# Antibody mutations against a TetR/AcrR family regulator

The binder covered a mostly helical surface of a TetR/AcrR family transcriptional regulator from Chloroflexota, running from an arginine-bearing helix near the N-terminus, across a hydrophobic patch, to a glutamine-rich helix end and loop. All structures and binding effects were computed, not measured, and may be mistaken.

Target: MPQKAKPEDRRIRRTRQLLQTALSELILEKGYEKVTVQDVIDRANVGRSTFYAHFESLDHLLLSGFEPLRAQFEDFLSGAEFDNESPWALSLTMFQQVQKQQGGFITLTHIQKFLYGYLLEHLKSSLPKRNKNIPPELLAHYVASSFIALMTWWIDNDYPLPAEKMNELFRQLVEPGTMALMMG

Starting antibody Fv: VH: EVQLVESGAEVKKPGSSVKVSCMASGGTFDDQAFSWVRQAPGQGLEWMGGIDLLLERTNYAQKFQGRVTITADASTSTVYMELSSLRSEDTAVYYCARLRKIYFFLIPLYLIDVWGQGTTVTVSS VL: QSALTQPASLSGSPGQSITISCSGSSSDVGGLNFVSWYQQHPGKAPKLIIYDVSKRPSGVSDRLSGSKSGTTASLTISGLQAEDEADYYCSSSGSRLRIVFGGGTKLTVL

Folding the sequences together gives this model.
Amino acid sequence: MPQKAKPEDRRIRRTRQLLQTALSELILEKGYEKVTVQDVIDRANVGRSTFYAHFESLDHLLLSGFEPLRAQFEDFLSGAEFDNESPWALSLTMFQQVQKQQGGFITLTHIQKFLYGYLLEHLKSSLPKRNKNIPPELLAHYVASSFIALMTWWIDNDYPLPAEKMNELFRQLVEPGTMALMMG
Amino acid sequence: EVQLVESGAEVKKPGSSVKVSCMASGGTFDDQAFSWVRQAPGQGLEWMGGIDLLLERTNYAQKFQGRVTITADASTSTVYMELSSLRSEDTAVYYCARLRKIYFFLIPLYLIDVWGQGTTVTVSS
Amino acid sequence: QSALTQPASLSGSPGQSITISCSGSSSDVGGLNFVSWYQQHPGKAPKLIIYDVSKRPSGVSDRLSGSKSGTTASLTISGLQAEDEADYYCSSSGSRLRIVFGGGTKLTVL
Repeated sequence: MPQKAKPEDRRIRRTRQLLQTALSELILEKGYEKVTVQDVIDRANVGRSTFYAHFESLDHLLLSGFEPLRAQFEDFLSGAEFDNESPWALSLTMFQQVQKQQGGFITLTHIQKFLYGYLLEHLKSSLPKRNKNIPPELLAHYVASSFIALMTWWIDNDYPLPAEKMNELFRQLVEPGTMALMMG
Repeated sequence: EVQLVESGAEVKKPGSSVKVSCMASGGTFDDQAFSWVRQAPGQGLEWMGGIDLLLERTNYAQKFQGRVTITADASTSTVYMELSSLRSEDTAVYYCARLRKIYFFLIPLYLIDVWGQGTTVTVSS
Repeated sequence: QSALTQPASLSGSPGQSITISCSGSSSDVGGLNFVSWYQQHPGKAPKLIIYDVSKRPSGVSDRLSGSKSGTTASLTISGLQAEDEADYYCSSSGSRLRIVFGGGTKLTVL
């Protein structure tokens, strides 16, 4: 039997989604670099104190937009149709999303921060059992930076390969070394 | 699994109003979004409007602005569509539909993932 | 009115491949970057067959595929069968709870 959301939890989700929607609309209208907190609270029809109750900054708000993608993959990993290929589904999704819409929404810096955080969390749960001498921060940084390097080249050369091929190459370049380090 | 059960067929006179209901089961009703889509005999699908219950927002297609009202009752898990000033061209099958958010980076986009069976509304003099 | 243009009808023979086009322009982010396709048999409610341009929901045949090139999205049905005879609608979404349908394509299997 599905549980009803508590009123306080629902109000928090509503406010966060209103702010996220306002930011996305403003980015489409004038680009991220021209958006202010005042623009966002005006569009969302919330107070400035309400904004800061939920987010530390516009960057924090922007990065929170990646959490639905993360939640979808975490639900997939815990669902009945789990696949050992799931970690590489996230990187494929990132290649696909960037190719579909260039400009305005996503900076490579925000993608790197999101991937680093995701990978760091995953690696901390698994690395201590496999190889104690490698800091998980180092490996997460390497993998996220390697992804950005491939993405940068792909964008700079006007997308000469399909997203699926880019993800295959990313996996081929990164997985053998990371697996070798994790095995030990 | 989400299921949508619509109210029964109706016959109405021109100038009157109709209010069609759609009971949703499954999931958390208050967190969901819904649309109404109609289809006149032999015609295509026509989006009328939608409601996002979490954000408490409604939006209507320009063609129906001013004549359509979409509301919901969380205590009965029911979405309503009311169409006023009925004309013969409003004769159609009216579908309720559950919306799913698919994220395109920062932006939630809506798609219809569950359709009701449809309710026929006939407007005749 | 609809910003998405589909051919009104198409026909094919069993075993053939047929492609249904969906053309449009949109200043919204969703547009052709987020296209879904619906199949509707006579007297039945529509059914989602393709979303996000090319993804198939569980239970949809791999004979159905979606793609996009430039300002045109396409639904391709390979190995055409009698059961594929139906109406097909493309759809797009905007960022503000707005959905647009194409005019629909009646597919006849001869």

Numbering is sequential along each chain. Antibody residues are labelled heavy or light, and the baseline is the best design at each point.

Trial 1. Heavy G27F+L55Y+R57N changed a glycine with no steady target contact, a leucine packed against target Q17 and L18, and an arginine that grazed target T21 and E25. The variant was predicted to bind worse. It had no reliable placement on the target, and no single mutation could be blamed.

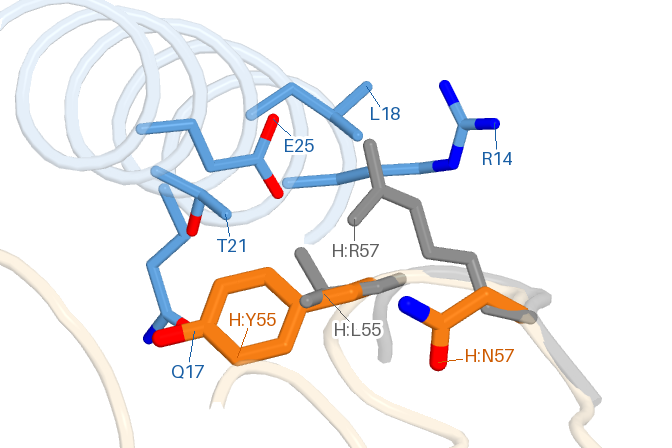
Heavy L55Y and R57N overlaid on the earlier pose near target Q17, L18, T21 and E25, with old side chains gray, new ones orange and target residues blue. These views use one predicted model apiece and draw its polar contacts as dashes; the description keeps to bonds found in a majority of the models.

Trial 2. Light N33T replaced a CDR-L1 asparagine that only brushed target K100. Predicted binding was essentially unchanged, and the mutation was dropped. Threonine made the same marginal contact, suggesting that little depended on this side chain here.

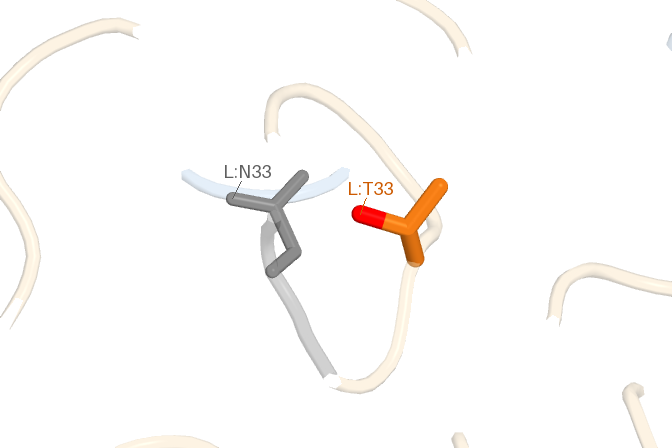
Light N33T, with the old binder overlaid on the new pose.

Trial 3. Heavy I107L altered a CDR-H3 residue resting on target F105. This gave a predicted gain and became the baseline. Leucine kept that contact and added target S24 and L28, while heavy P108 settled against target T21. Branching farther from the backbone probably let it fit this surface more closely.

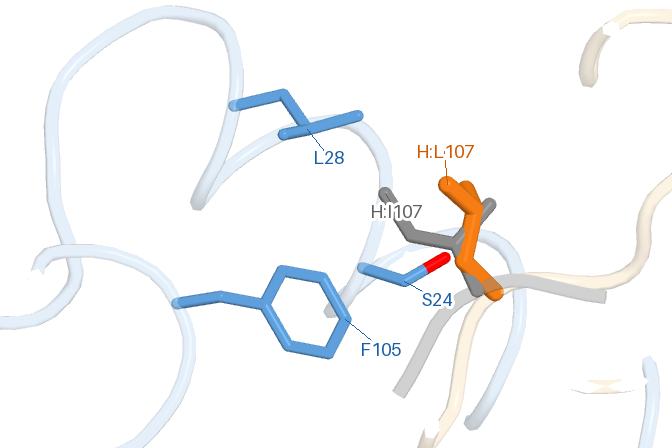
Heavy I107L with target S24, L28 and F105.

Trial 4. Heavy L106F enlarged a residue lying against target Q20, L23, L62 and G65. The variant was predicted to bind better and was carried forward. Phenylalanine retained those partners and also reached target S24, F105 and I106, and heavy Y103 and F105 gained backbone hydrogen bonds to target Q97. The ring likely filled a largely hydrophobic pocket more completely.

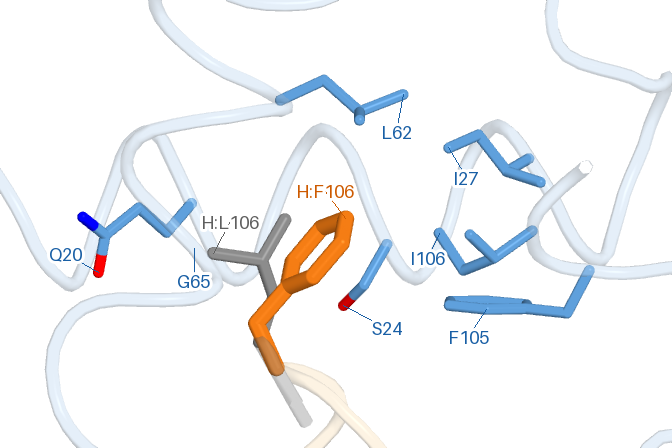
Heavy L106F with target Q20, S24, L62, G65, F105 and I106.

Trial 5. Light R96K exchanged a CDR-L3 arginine that formed salt bridges with target E25 and E29, close to the like charge of target R43. A large predicted loss followed. Lysine held no steady contact, and the distant salt bridge between heavy D31 and target R10 also disappeared. In this setting, arginine's longer reach and broader charged group may have been needed to hold the glutamates.

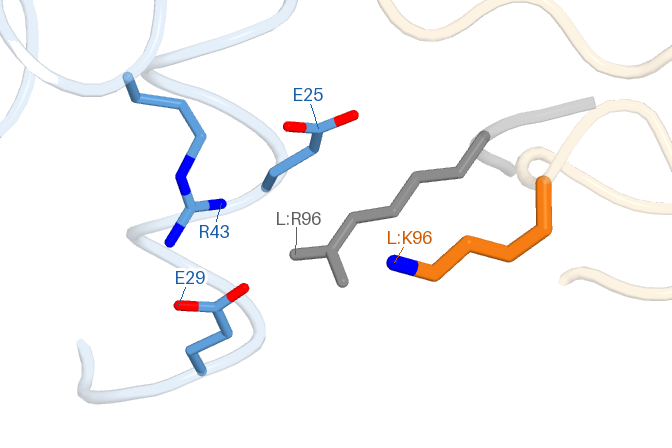
Light R96K with target E25, E29 and R43.

Trial 6. Heavy F106S removed the ring from the pocket around target L23, L62 and I106. Binding was predicted to be worse. Serine touched target Q20 and G65 and made a backbone hydrogen bond to target Q17, which apparently could not replace the hydrophobic packing.

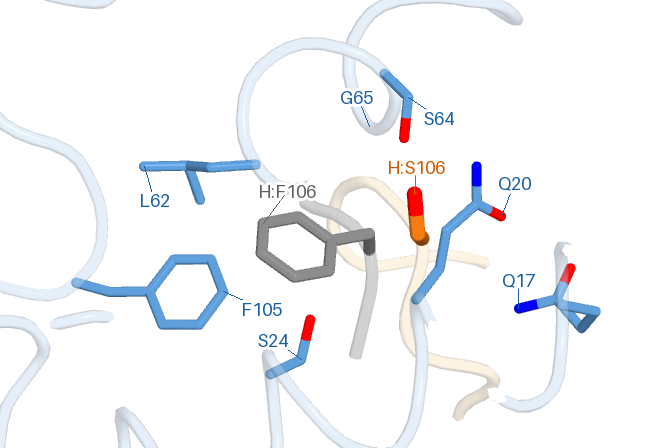
Heavy F106S with target Q17, Q20, S24, L62, G65 and F105.

Trial 7. Heavy F104H changed a CDR-H3 ring packed against target Q97, K100, Q101 and F105. The variant was predicted to bind far worse and could not be placed with confidence. Histidine's polar ring may have been a poor partner for target F105 and the nonpolar stems of the lysine and glutamines.

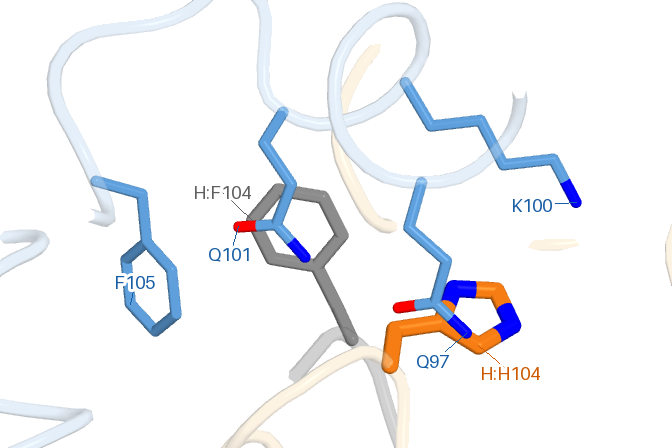
Heavy F104H with target Q97, K100, Q101 and F105.

Trial 8. Heavy R57F replaced a CDR-H2 arginine that by now formed a salt bridge with target E25. The result was a predicted loss. Phenylalanine found no lasting partner, and contacts shifted around target R10. Giving up a charge pair without gaining packing was the likely cost.

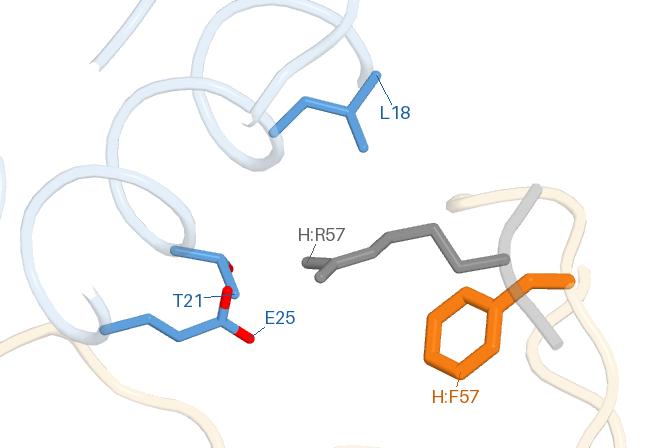
Heavy R57F with target L18, T21 and E25.

Trial 9. Heavy F104L put an aliphatic side chain in place of the ring beside target Q97, K100, Q101 and F105. Predicted binding stayed about level, so the baseline stood. Leucine kept all of these but target F105, while nearby CDR-L1 traded some contacts for others. Nonpolar character seemed to matter more here than aromaticity.

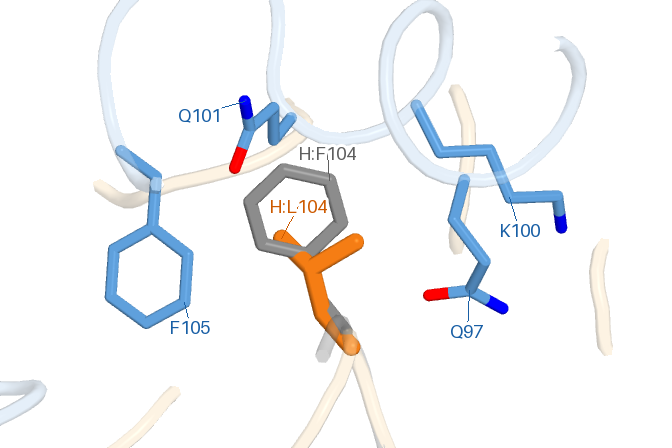
Heavy F104L with target Q97, K100, Q101 and F105.

Trial 10. Heavy L53M+F104Y+F105L altered a leucine with a backbone hydrogen bond to target R10, the ring beside target K100, and a second ring packed against target F66, Q97, F105 and I106. The predicted loss was large, and no dependable pose emerged. Adding a hydroxyl at heavy 104 or shrinking heavy 105 could have disturbed the packing, but the three effects were not separable.

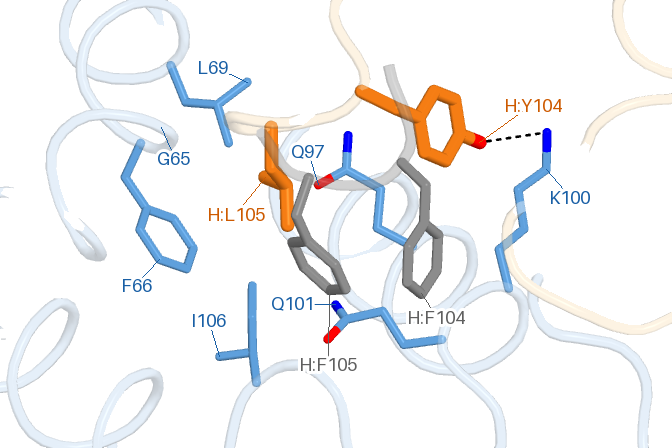
Heavy F104Y and F105L with target F66, Q97, K100, Q101 and I106.

Trial 11. Heavy F106T substituted a small, branched, polar residue for the ring contacting target L23, L62 and I106. It was predicted to bind worse. Threonine touched target Q20 and G65 and hydrogen-bonded to target S24, but the backbone bonds from CDR-H3 to target Q97 were lost. Like serine, it probably left the pocket underfilled.

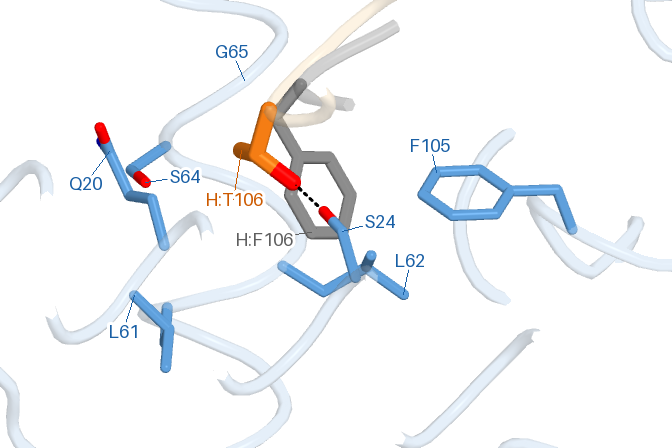
Heavy F106T with target Q20, S24, L62, G65 and F105.

Trial 12. Heavy F104L + light G30R + light R96K changed the ring beside target K100 and Q101, a CDR-L1 glycine without steady contacts, and the arginine paired with target E25 and E29. The combination was predicted to bind better and became the baseline. Light R30 packed against target Q101 and hydrogen-bonded to the backbone of target Q101 and G103. Heavy L104 lay against target K100, Q101 and F105, while light K96 now touched target E25 and formed a salt bridge with E29. Since the other mutations had been neutral or strongly unfavorable alone, the new arginine plausibly contributed by anchoring the target loop, but it was never tested by itself.

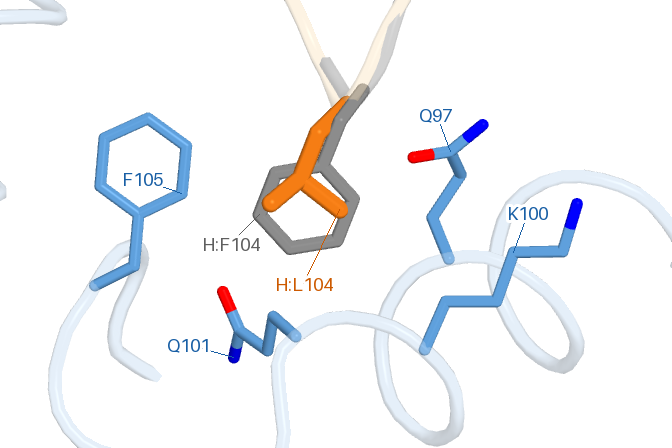
Heavy F104L with target Q97, K100, Q101 and F105.

Trial 13. Heavy L104K introduced a charge where leucine packed against target K100, Q101 and F105. Predicted binding fell sharply, leaving no trustworthy pose. A positive charge beside target K100 was probably unfavorable, consistent with a preference for nonpolar residues here.

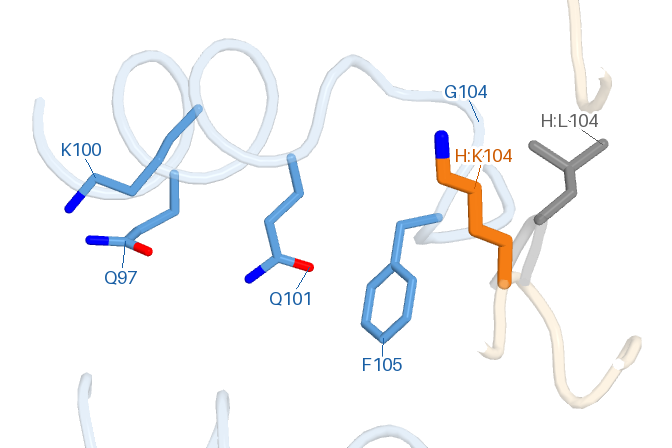
Heavy L104K with target Q97, K100, Q101 and F105.

Trial 14. Heavy Y103Q + heavy P108A + light R30G replaced a tyrosine skimming target Q17 and Q97, a proline against target T21, and the arginine bonded to the target loop. The variant was predicted to bind much worse. The pose shifted, heavy Q103 met target P68, and neither heavy A108 nor light G30 held a contact. Losing the arginine's hydrogen bonds or the proline's rigidity may have mattered, though neither was isolated.

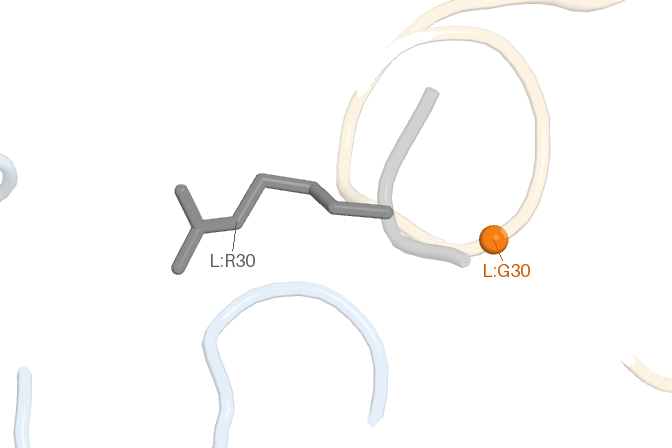
Light R30G, with the old binder overlaid on the new pose.

Trial 15. Heavy F106L restored the starting residue where the ring touched target Q20, L23, S24, L62, G65 and I106. This brought a predicted loss. Leucine kept only target Q20, L62 and G65, suggesting that the pocket rewarded size as well as hydrophobicity.

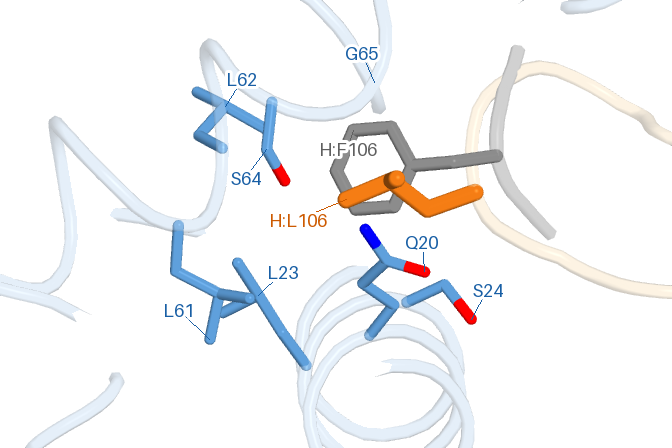
Heavy F106L with target Q20, L23, S24, L62 and G65.

The best design came from trial 12 and carried heavy F104L+L106F+I107L and light G30R+R96K. It had a confidently modelled interface and was predicted to bind far better than the start.

Final design: VH: EVQLVESGAEVKKPGSSVKVSCMASGGTFDDQAFSWVRQAPGQGLEWMGGIDLLLERTNYAQKFQGRVTITADASTSTVYMELSSLRSEDTAVYYCARLRKIYLFFLPLYLIDVWGQGTTVTVSS VL: QSALTQPASLSGSPGQSITISCSGSSSDVRGLNFVSWYQQHPGKAPKLIIYDVSKRPSGVSDRLSGSKSGTTASLTISGLQAEDEADYYCSSSGSKLRIVFGGGTKLTVL

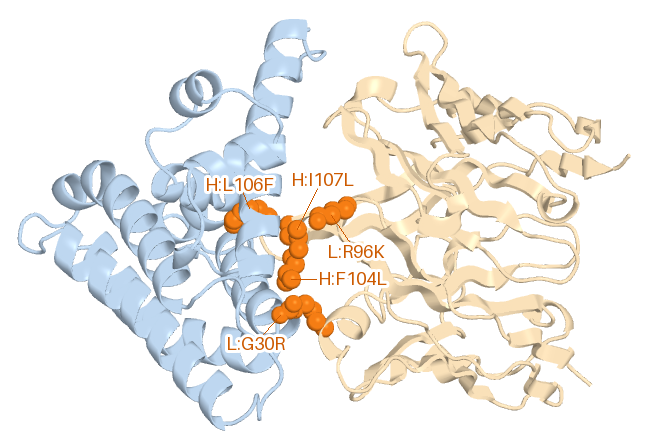
The final complex, with the target pale blue, the binder pale orange and side chains that differ from the start as orange spheres.

Overall, the predictions favored a hydrophobic CDR-H3 at the center of the interface. Heavy 106 did best as phenylalanine against target L23, L62 and I106, heavy 107 as leucine beside target S24 and F105, and heavy 104 as leucine or phenylalanine against target K100 and Q101. Heavy F105 also packed extensively, although it was never varied alone.

Around this core, the favored design matched charges: heavy D31 and E56 met target R10, R13 and R14, heavy R57 and light K96 met target E25 and E29, and light D52 met target K100. Light R30 bonded to the target backbone at Q101 and G103. The predictions argued against smaller or polar residues at heavy 106, histidine or lysine at heavy 104, phenylalanine in place of heavy R57, and light R96K without its accompanying mutations.